The starting design was a 115-residue nanobody set against the β-strands and nearby loops of a Shewanella protein of the Tir chaperone (CesT) family.

Target: MSEQYKQAISSLYKALSLTMPEIEKITSLQIGEQVAHITEHPEGQLLMFSDIGVIDNFNLTELLKLNMFSQSVYKPVIGLDTHSNSAVIWSRQSLSNGASELVYQQLEQLSQASDIAIDSVKEGAVVITEPSFDVNRFRV

Starting nanobody: QVQLQESGGGLVQAGGSLRLSCAASGSIPGIILTTWYRQAPGKQREWVATMILNWLTMYASSVEGRFTLSRDNAKNTVYLQMNSLKPEDTAVYYCNLMTYKDEYWGQGTQVTVSS

Predicted starting complex, target first:
């Protein structure tokens, strides 16, 4: 665990006005109804991720919209395991000197995207059973 | 105390394949990251591949497309399938597990790729 990572986590806790515990290799924060996990992995990379849970096939279109190309360096990505229909939202950036505000922005964007994804799962259970989820361009 | 044990290493010719296994001697609840590292003589330990929350995989660019992580939930074992092996892949390979609080290391398994 690098000193840059420890500084980033320390700055994050200060920005959130939270009492900082002893810094472990994985930091877990409750963000709304979800838990965000933060770690340095691989070395020199700041990884954040949150388990979105099991999703059904009718929510895939809304989740794919969240993966659209963005100019934001910290835009999170949604990964899906098609066997279990489990989903994780994640983002990663390089650690650098003075990265403390970048860590906050990364977490904020992860939290915002996670909220949208969760809301889509709760509200986006479409009663339509048509094959509207035939996403030919994403079949690889 | 729970121990990790790697297996499946050995000597193989370039272009060959090996499958490494990582098994725990007991139950480890709450695994968040399962990672393979490797270390060649005289070099620093290098990240190879990671499985997040039992399924999401990431690979170092040097092995992407050649190495594949997988998990056998019935055996509680993580595998690293290594294809199209190169002499540069020669190293001791280490398995690492991280939970919220704890980190576990295996003792390593030697992989030697002859030219």
């Amino acid at each position: 665990m690098s000193e840059q990572y420890k500084q980033a986590i320390s700055s994050l806790y200060k920005a959130l006005s939270l009492t900082m515990p002893e810094i472990e290799k994985i930091t877990s924060l409750q963000i709304g109804e979800q838990v965000a996990h933060i770690t340095e992995h691989p070395e020199g990379q700041l990884l954040m991720f949150s388990d979105i849970g099991v999703i059904d096939n009718f929510n895939l279109t809304e989740l794919l919209k969240l993966n659209m190309f963005s100019q934001s360096v910290y835009k999170p990505v949604i990964g899906l395991d098609t066997h279990s229909n489990s989903a994780v939202i994640w983002s990663r950036q390089s650690l650098s000197n003075g990265a403390s505000e970048l860590v906050y922005q990364q977490l904020e964007q992860l939290s915002q995207a996670s909220d949208i994804a969760i809301d889509s799962v709760k509200e986006g259970a479409v009663v339509i059973t048509e094959p509207s989820f035939d996403v030919n361009r994403f079949r690889v | 105390q729970v121990q990790l044990q790697e297996s499946g290493g050995g000597l193989v010719q370039a272009g060959g394949s090996l499958r490494l296994s990582c098994a725990a001697s007991g139950s480890i609840p709450g695994i968040i990251l399962t990672t393979w590292y490797r270390q060649a003589p005289g070099k620093q330990r290098e990240w190879v591949a990671t499985m997040i929350l039992n399924w999401l995989t990431m690979y170092a660019s040097s092995v992407e497309g050649r190495f594949t992580l997988s998990r056998d939930n019935a055996k509680n074992t993580v595998y690293l399938q290594m294809n199209s092996l190169k002499p540069e892949d020669t190293a001791v390979y280490y398995c690492n597990l991280m939970t919220y609080k704890d980190e576990y290391w295996g003792q390593g398994t030697q992989v030697t790729v002859s030219s």

All structures and effects on binding were computed, not measured. Residues are numbered sequentially along each chain, not by an antibody scheme.

The binder's I32, L33, I52 and L53 gathered around target F49, while its W47 and T50 hydrogen-bonded to target H41. On one flank, W55 and L56 of CDR2 covered target V88. On the other, CDR3 reached the target loop containing K25 and I26. This design was the first reference, the running best on which changes were made and against which they were judged.

## Step 1: L33M, T50V, L56D, Y100W

Together, L33M, T50V, L56D and Y100W were predicted to be strongly deleterious. The variant could not be placed reliably, so only the old contacts offered clues. Valine removed a hydroxyl beside target H41, aspartate put charge where leucine had met target V88 and W90, and tryptophan added bulk near target S28 and H37. No single change could be blamed.

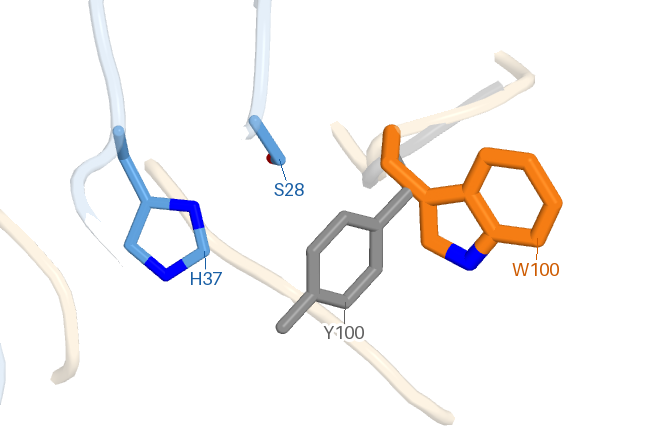
Y100W near target S28 and H37, with the variant laid onto the reference pose and the old side chain in gray, the new in orange and target residues in blue. Throughout, dashed lines are the polar contacts of just the one model drawn; the text counts only contacts that most of the models share.

## Step 2: L56R

With L56R, predicted affinity fell sharply. The CDR2 leucine had rested against target V88 and W90, and no dependable binding mode emerged for arginine. That nonpolar patch probably offers a charged group little compensation for the water it must shed.

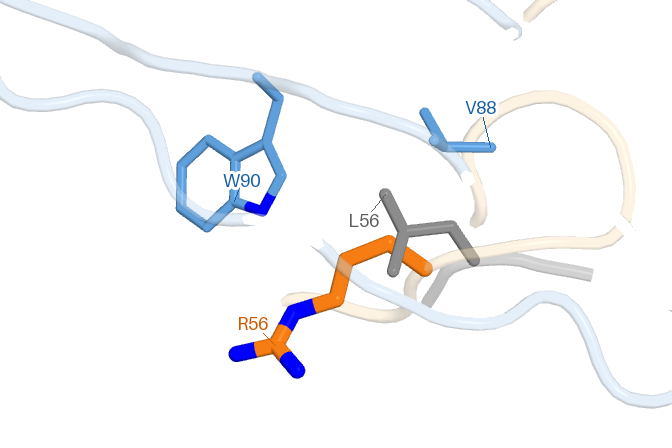
L56R beside target V88 and W90.

## Step 3: L33M, I52N, L56Y, K101L

The calculation strongly disfavored the combination of L33M, I52N, L56Y and K101L. Binder L33 and I52 had both touched target F49, whereas K101 only grazed target E24. A polar asparagine beside the phenyl ring, or a bulky tyrosine against target V88 and W90, may have been costly, but the pose was uncertain and the effects could not be separated.

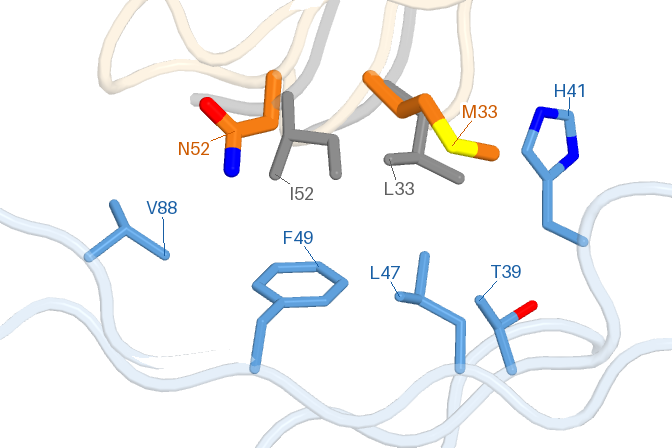
L33M and I52N, overlaid on the reference pose, with target T39, H41, L47, F49 and V88.

## Step 4: L53E

L53E was predicted to be highly deleterious. This CDR2 leucine had lain against target F49 and D51. Glutamate would both reduce the nonpolar cover of the ring and bring like charges together, a plausible explanation, although there was no trustworthy pose to confirm it. The starting design remained the reference.

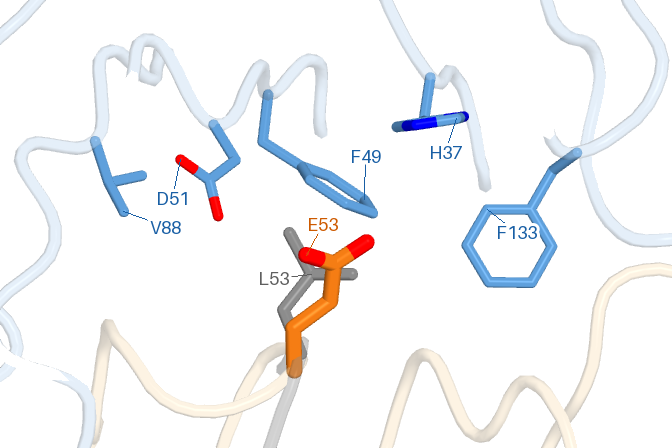
L53E among target H37, F49, D51, V88 and F133.

## Step 5: Y100K

Predicted affinity rose with Y100K, which was carried into a new reference. The CDR3 tyrosine had leaned on target S28 and H37. Lysine instead lay along target E24 and I26, forming a salt bridge with E24, while its backbone hydrogen-bonded to that of target K25 and I26. The neighboring binder K101 also gained a salt bridge to E24. Charge complementarity and backbone pairing probably combined to secure CDR3 against this loop.

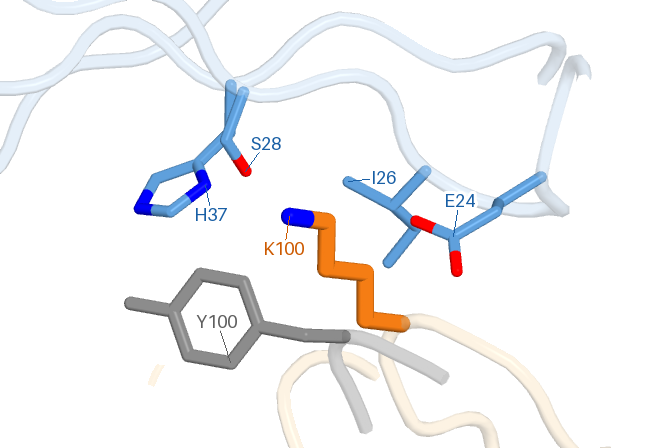
Y100K with target E24, I26, S28 and H37.

## Step 6: E103S

E103S was predicted to be neutral and was not kept. Serine still touched target K25 but lost the glutamate's salt bridge to it. Binder I52 also lost its packing against target L47, as did binder K100 against target E24. The bridge to K25 apparently contributed little, as is common when water competes for both charges.

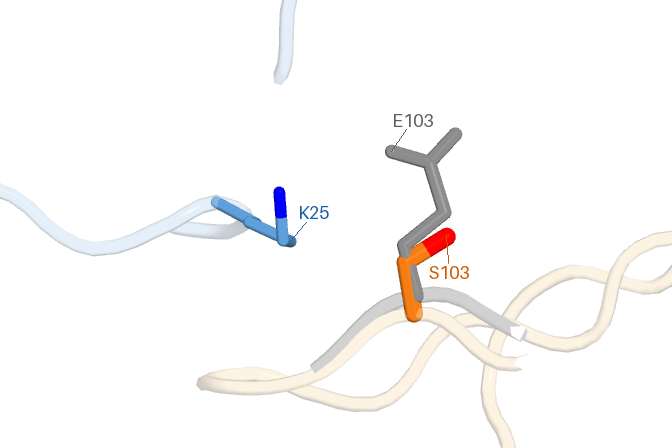
E103S next to target K25.

## Step 7: K100W

K100W brought a large fall in predicted affinity. Tryptophan could not replace the lysine's salt bridge to target E24, and its rigid ring may have hindered backbone pairing with target K25 and I26. As with the earlier variant carrying W100, no convincing complex was found.

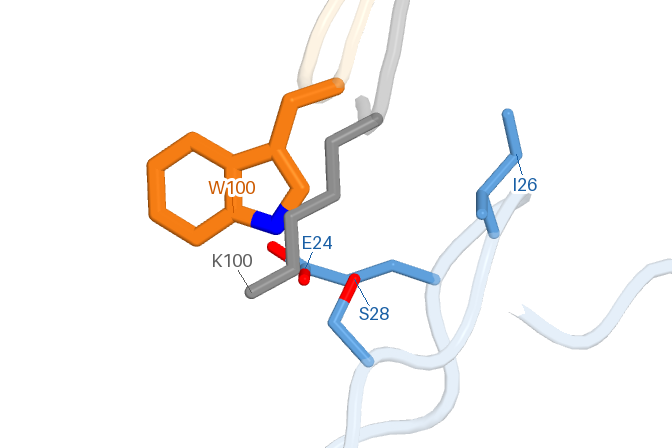
K100W, superimposed on the reference pose, near target E24, I26 and S28.

## Step 8: L33D, T50V, K101A, D102P

The set L33D, T50V, K101A and D102P was heavily disfavored by the calculation. The binder adopted a different pose. Its residue 33 left target H41 and F49 for I26 and a salt bridge with K25, and its residue 50 traded the hydrogen bond to H41 for contact with K25. In CDR3, A101 lost the bridge to target E24, and P102 made no lasting contact. One new charge pair apparently could not make up for the disrupted interface.

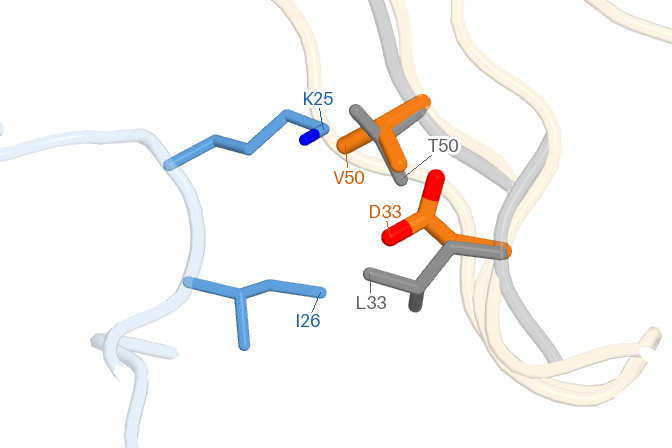
L33D and T50V with target K25 and I26, the old binder laid onto the new pose.

## Step 9: I52H

Predicted affinity dropped steeply with I52H. In the reference, this CDR2 isoleucine sat against target L47 and F49; with histidine, the binder's placement became uncertain. Like the asparagine tried earlier, histidine is polar, which suggested that this site prefers a hydrocarbon side chain.

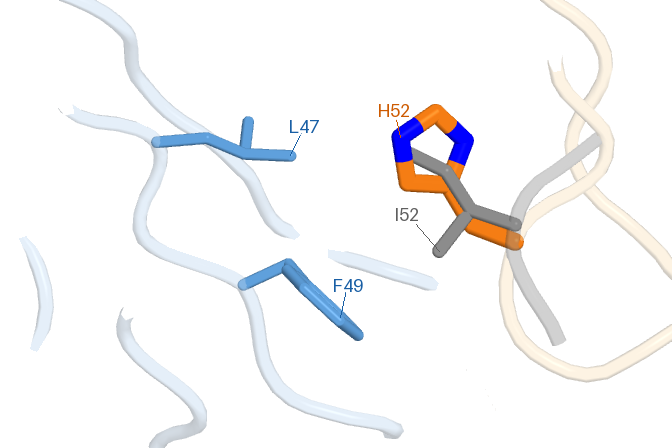
I52H beside target L47 and F49.

## Step 10: I52L

I52L was favored by the calculation and joined Y100K in the reference. Leucine kept the contact with target F49 but not L47. Elsewhere, binder L33 lost its packing against F49, and binder K100 its packing against target E24. These losses do not explain the gain. Moving the branch point one carbon outward may simply have let an equally nonpolar side chain fit more comfortably.

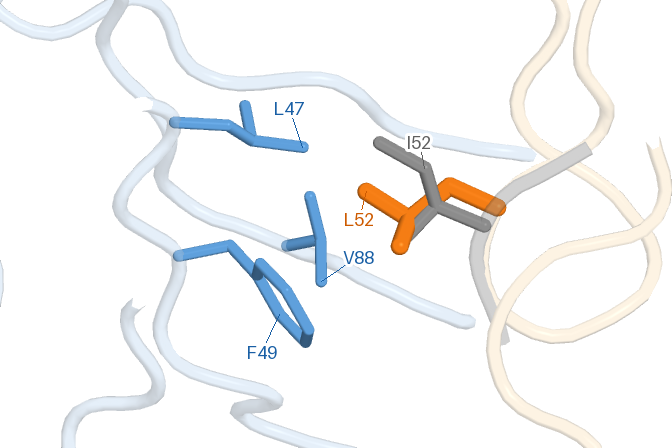
I52L with target L47, F49 and V88.

## Step 11: W55Q

W55Q left predicted affinity essentially unchanged, so the reference stood. The CDR2 tryptophan had spread over target G79 to D81 and S86 to V88. Glutamine retained V88 and hydrogen-bonded to S86. Binder L33 regained target F49 and binder W47 gained a hydrogen bond to target H41, but K100 lost its backbone pairing. Gains and losses may have balanced, and the large ring appeared dispensable.

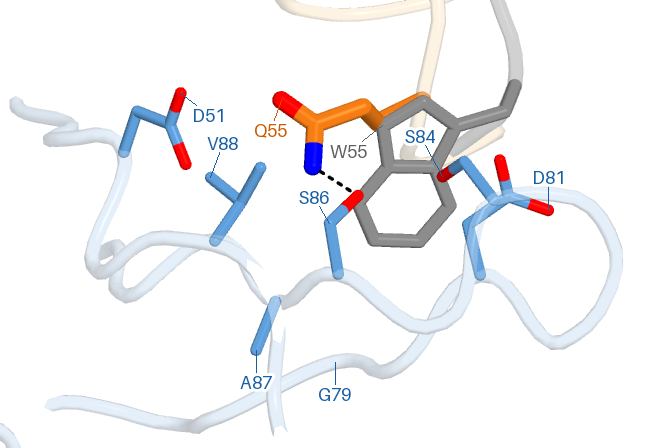
W55Q among target G79, D81, S86, A87 and V88.

## Step 12: I32V, T35P, M98D, E103Y

Combining I32V, T35P, M98D and E103Y was predicted to be severely deleterious. The pose shifted: the shorter V32 kept target I26 but lost F49, and binder residues 33 and 35 lost hold of target H41. D98 formed a salt bridge with target K25, while Y103 gave one up. Proline may also have distorted the binder's backbone, though its effect was not isolated.

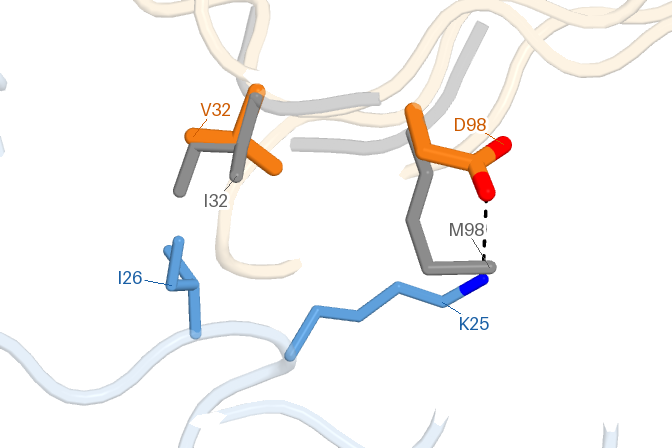
M98D and I32V near target K25 and I26, with the old binder superimposed on the new pose.

## Step 13: T35A, L52I, L53I, K100R

With T35A, L52I, L53I and K100R, predicted affinity fell far below that of the reference. Yet both isoleucines still met target F49, and arginine preserved the backbone pairing and bridged to target E24. Alanine only brushed target H41, where threonine had made firm contact. L52I undid a favored change, but the contacts did not account for so large a fall.

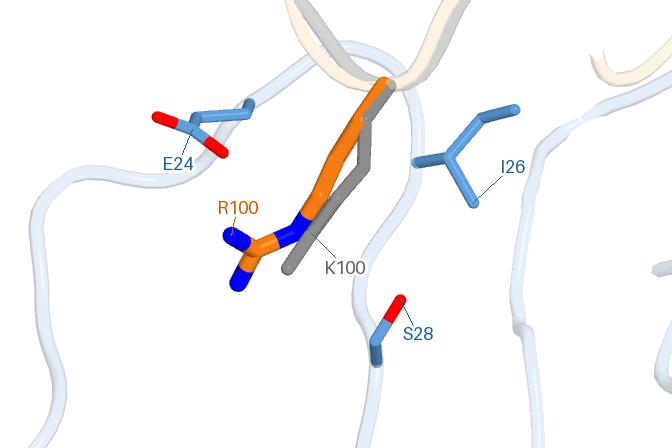
K100R with target E24, I26 and S28.

## Step 14: I32L

The calculation was indifferent to I32L, and the reference was retained. This CDR1 leucine kept target I26 and F49 and also reached H37. Binder L33 recovered its contact with F49 and binder W47 its hydrogen bond to target H41. Binder K100, however, lost its backbone hydrogen bonds, perhaps offsetting these gains.

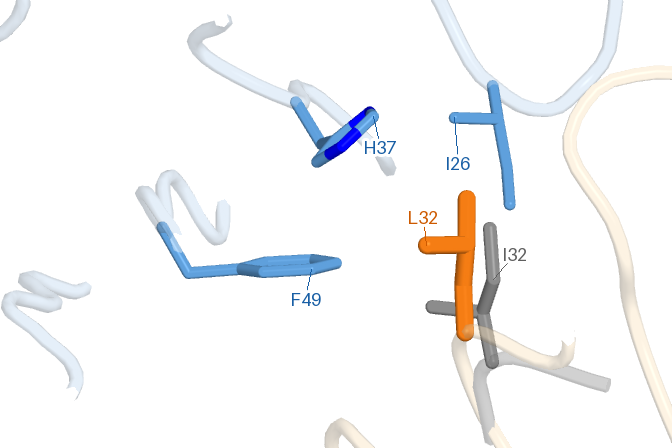
I32L against target I26, H37 and F49.

## Step 15: I32L, W55Q, L56V, T99S

Together, I32L, W55Q, L56V and T99S were predicted to be beneficial, and all were kept. L32 again reached target H37, and Q55 hydrogen-bonded to target S86. V56 settled against target G79 and V88, whereas the leucine had touched W90. S99, like the threonine before it, only skimmed target K25 and I26.

Binder L52 now reached target W90, and K100 retained the backbone pairing lost with either I32L or W55Q alone. Since those two were individually neutral, the gain may have come from L56V, T99S or the way the changes fitted together.

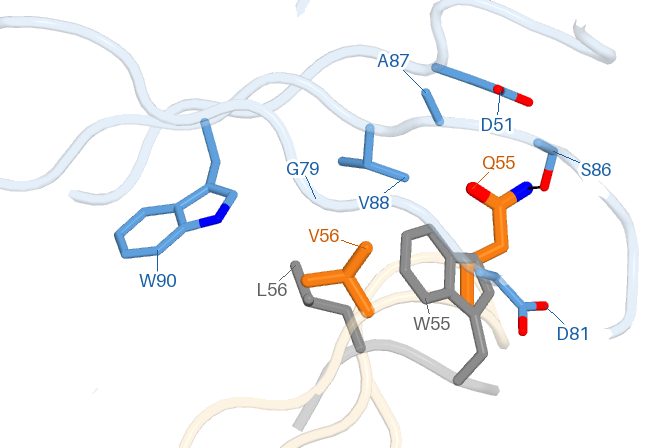
W55Q and L56V with target G79, D81, S86, V88 and W90.

## The resulting design and the target's preferences

The best design came from step 15. It carried I32L, I52L, W55Q, L56V, T99S and Y100K, and its predicted affinity was far above that of the start.

Final nanobody: QVQLQESGGGLVQAGGSLRLSCAASGSIPGILLTTWYRQAPGKQREWVATMLLNQVTMYASSVEGRFTLSRDNAKNTVYLQMNSLKPEDTAVYYCNLMSKKDEYWGQGTQVTVSS

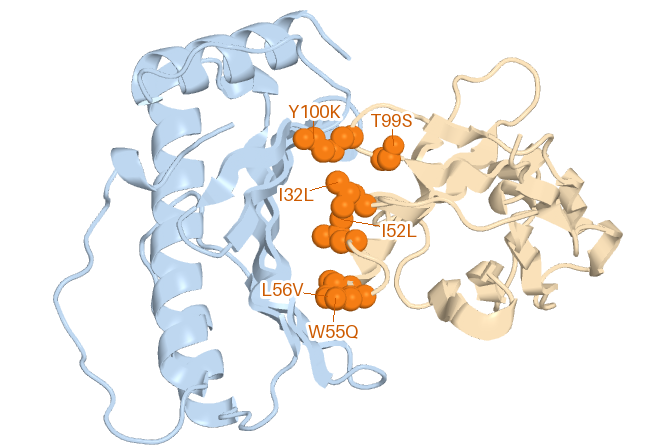
The whole final complex, with the target pale blue, the binder pale orange and side chains that differ from the start as orange spheres.

The predictions favor an aliphatic cluster around target F49, with leucines at binder positions 32, 33, 52 and 53, and a compact nonpolar residue at 56 beside target V88. Shape matters, since leucine outperformed isoleucine at 52. Binder T35, W47 and T50 hold target H41 in the model, although none was changed alone. In CDR3, lysine is favored at 100, with a salt bridge to target E24 and backbone pairing to K25 and I26. Binder position 55 accepts tryptophan or glutamine, and 103 can do without its charge.

The calculations argue against histidine at binder position 52, glutamate at 53, arginine at 56 and tryptophan at 100. More broadly, they favor keeping charged and polar groups away from the nonpolar center at target F49 and W90, and placing positive charge at the edge, beside target E24.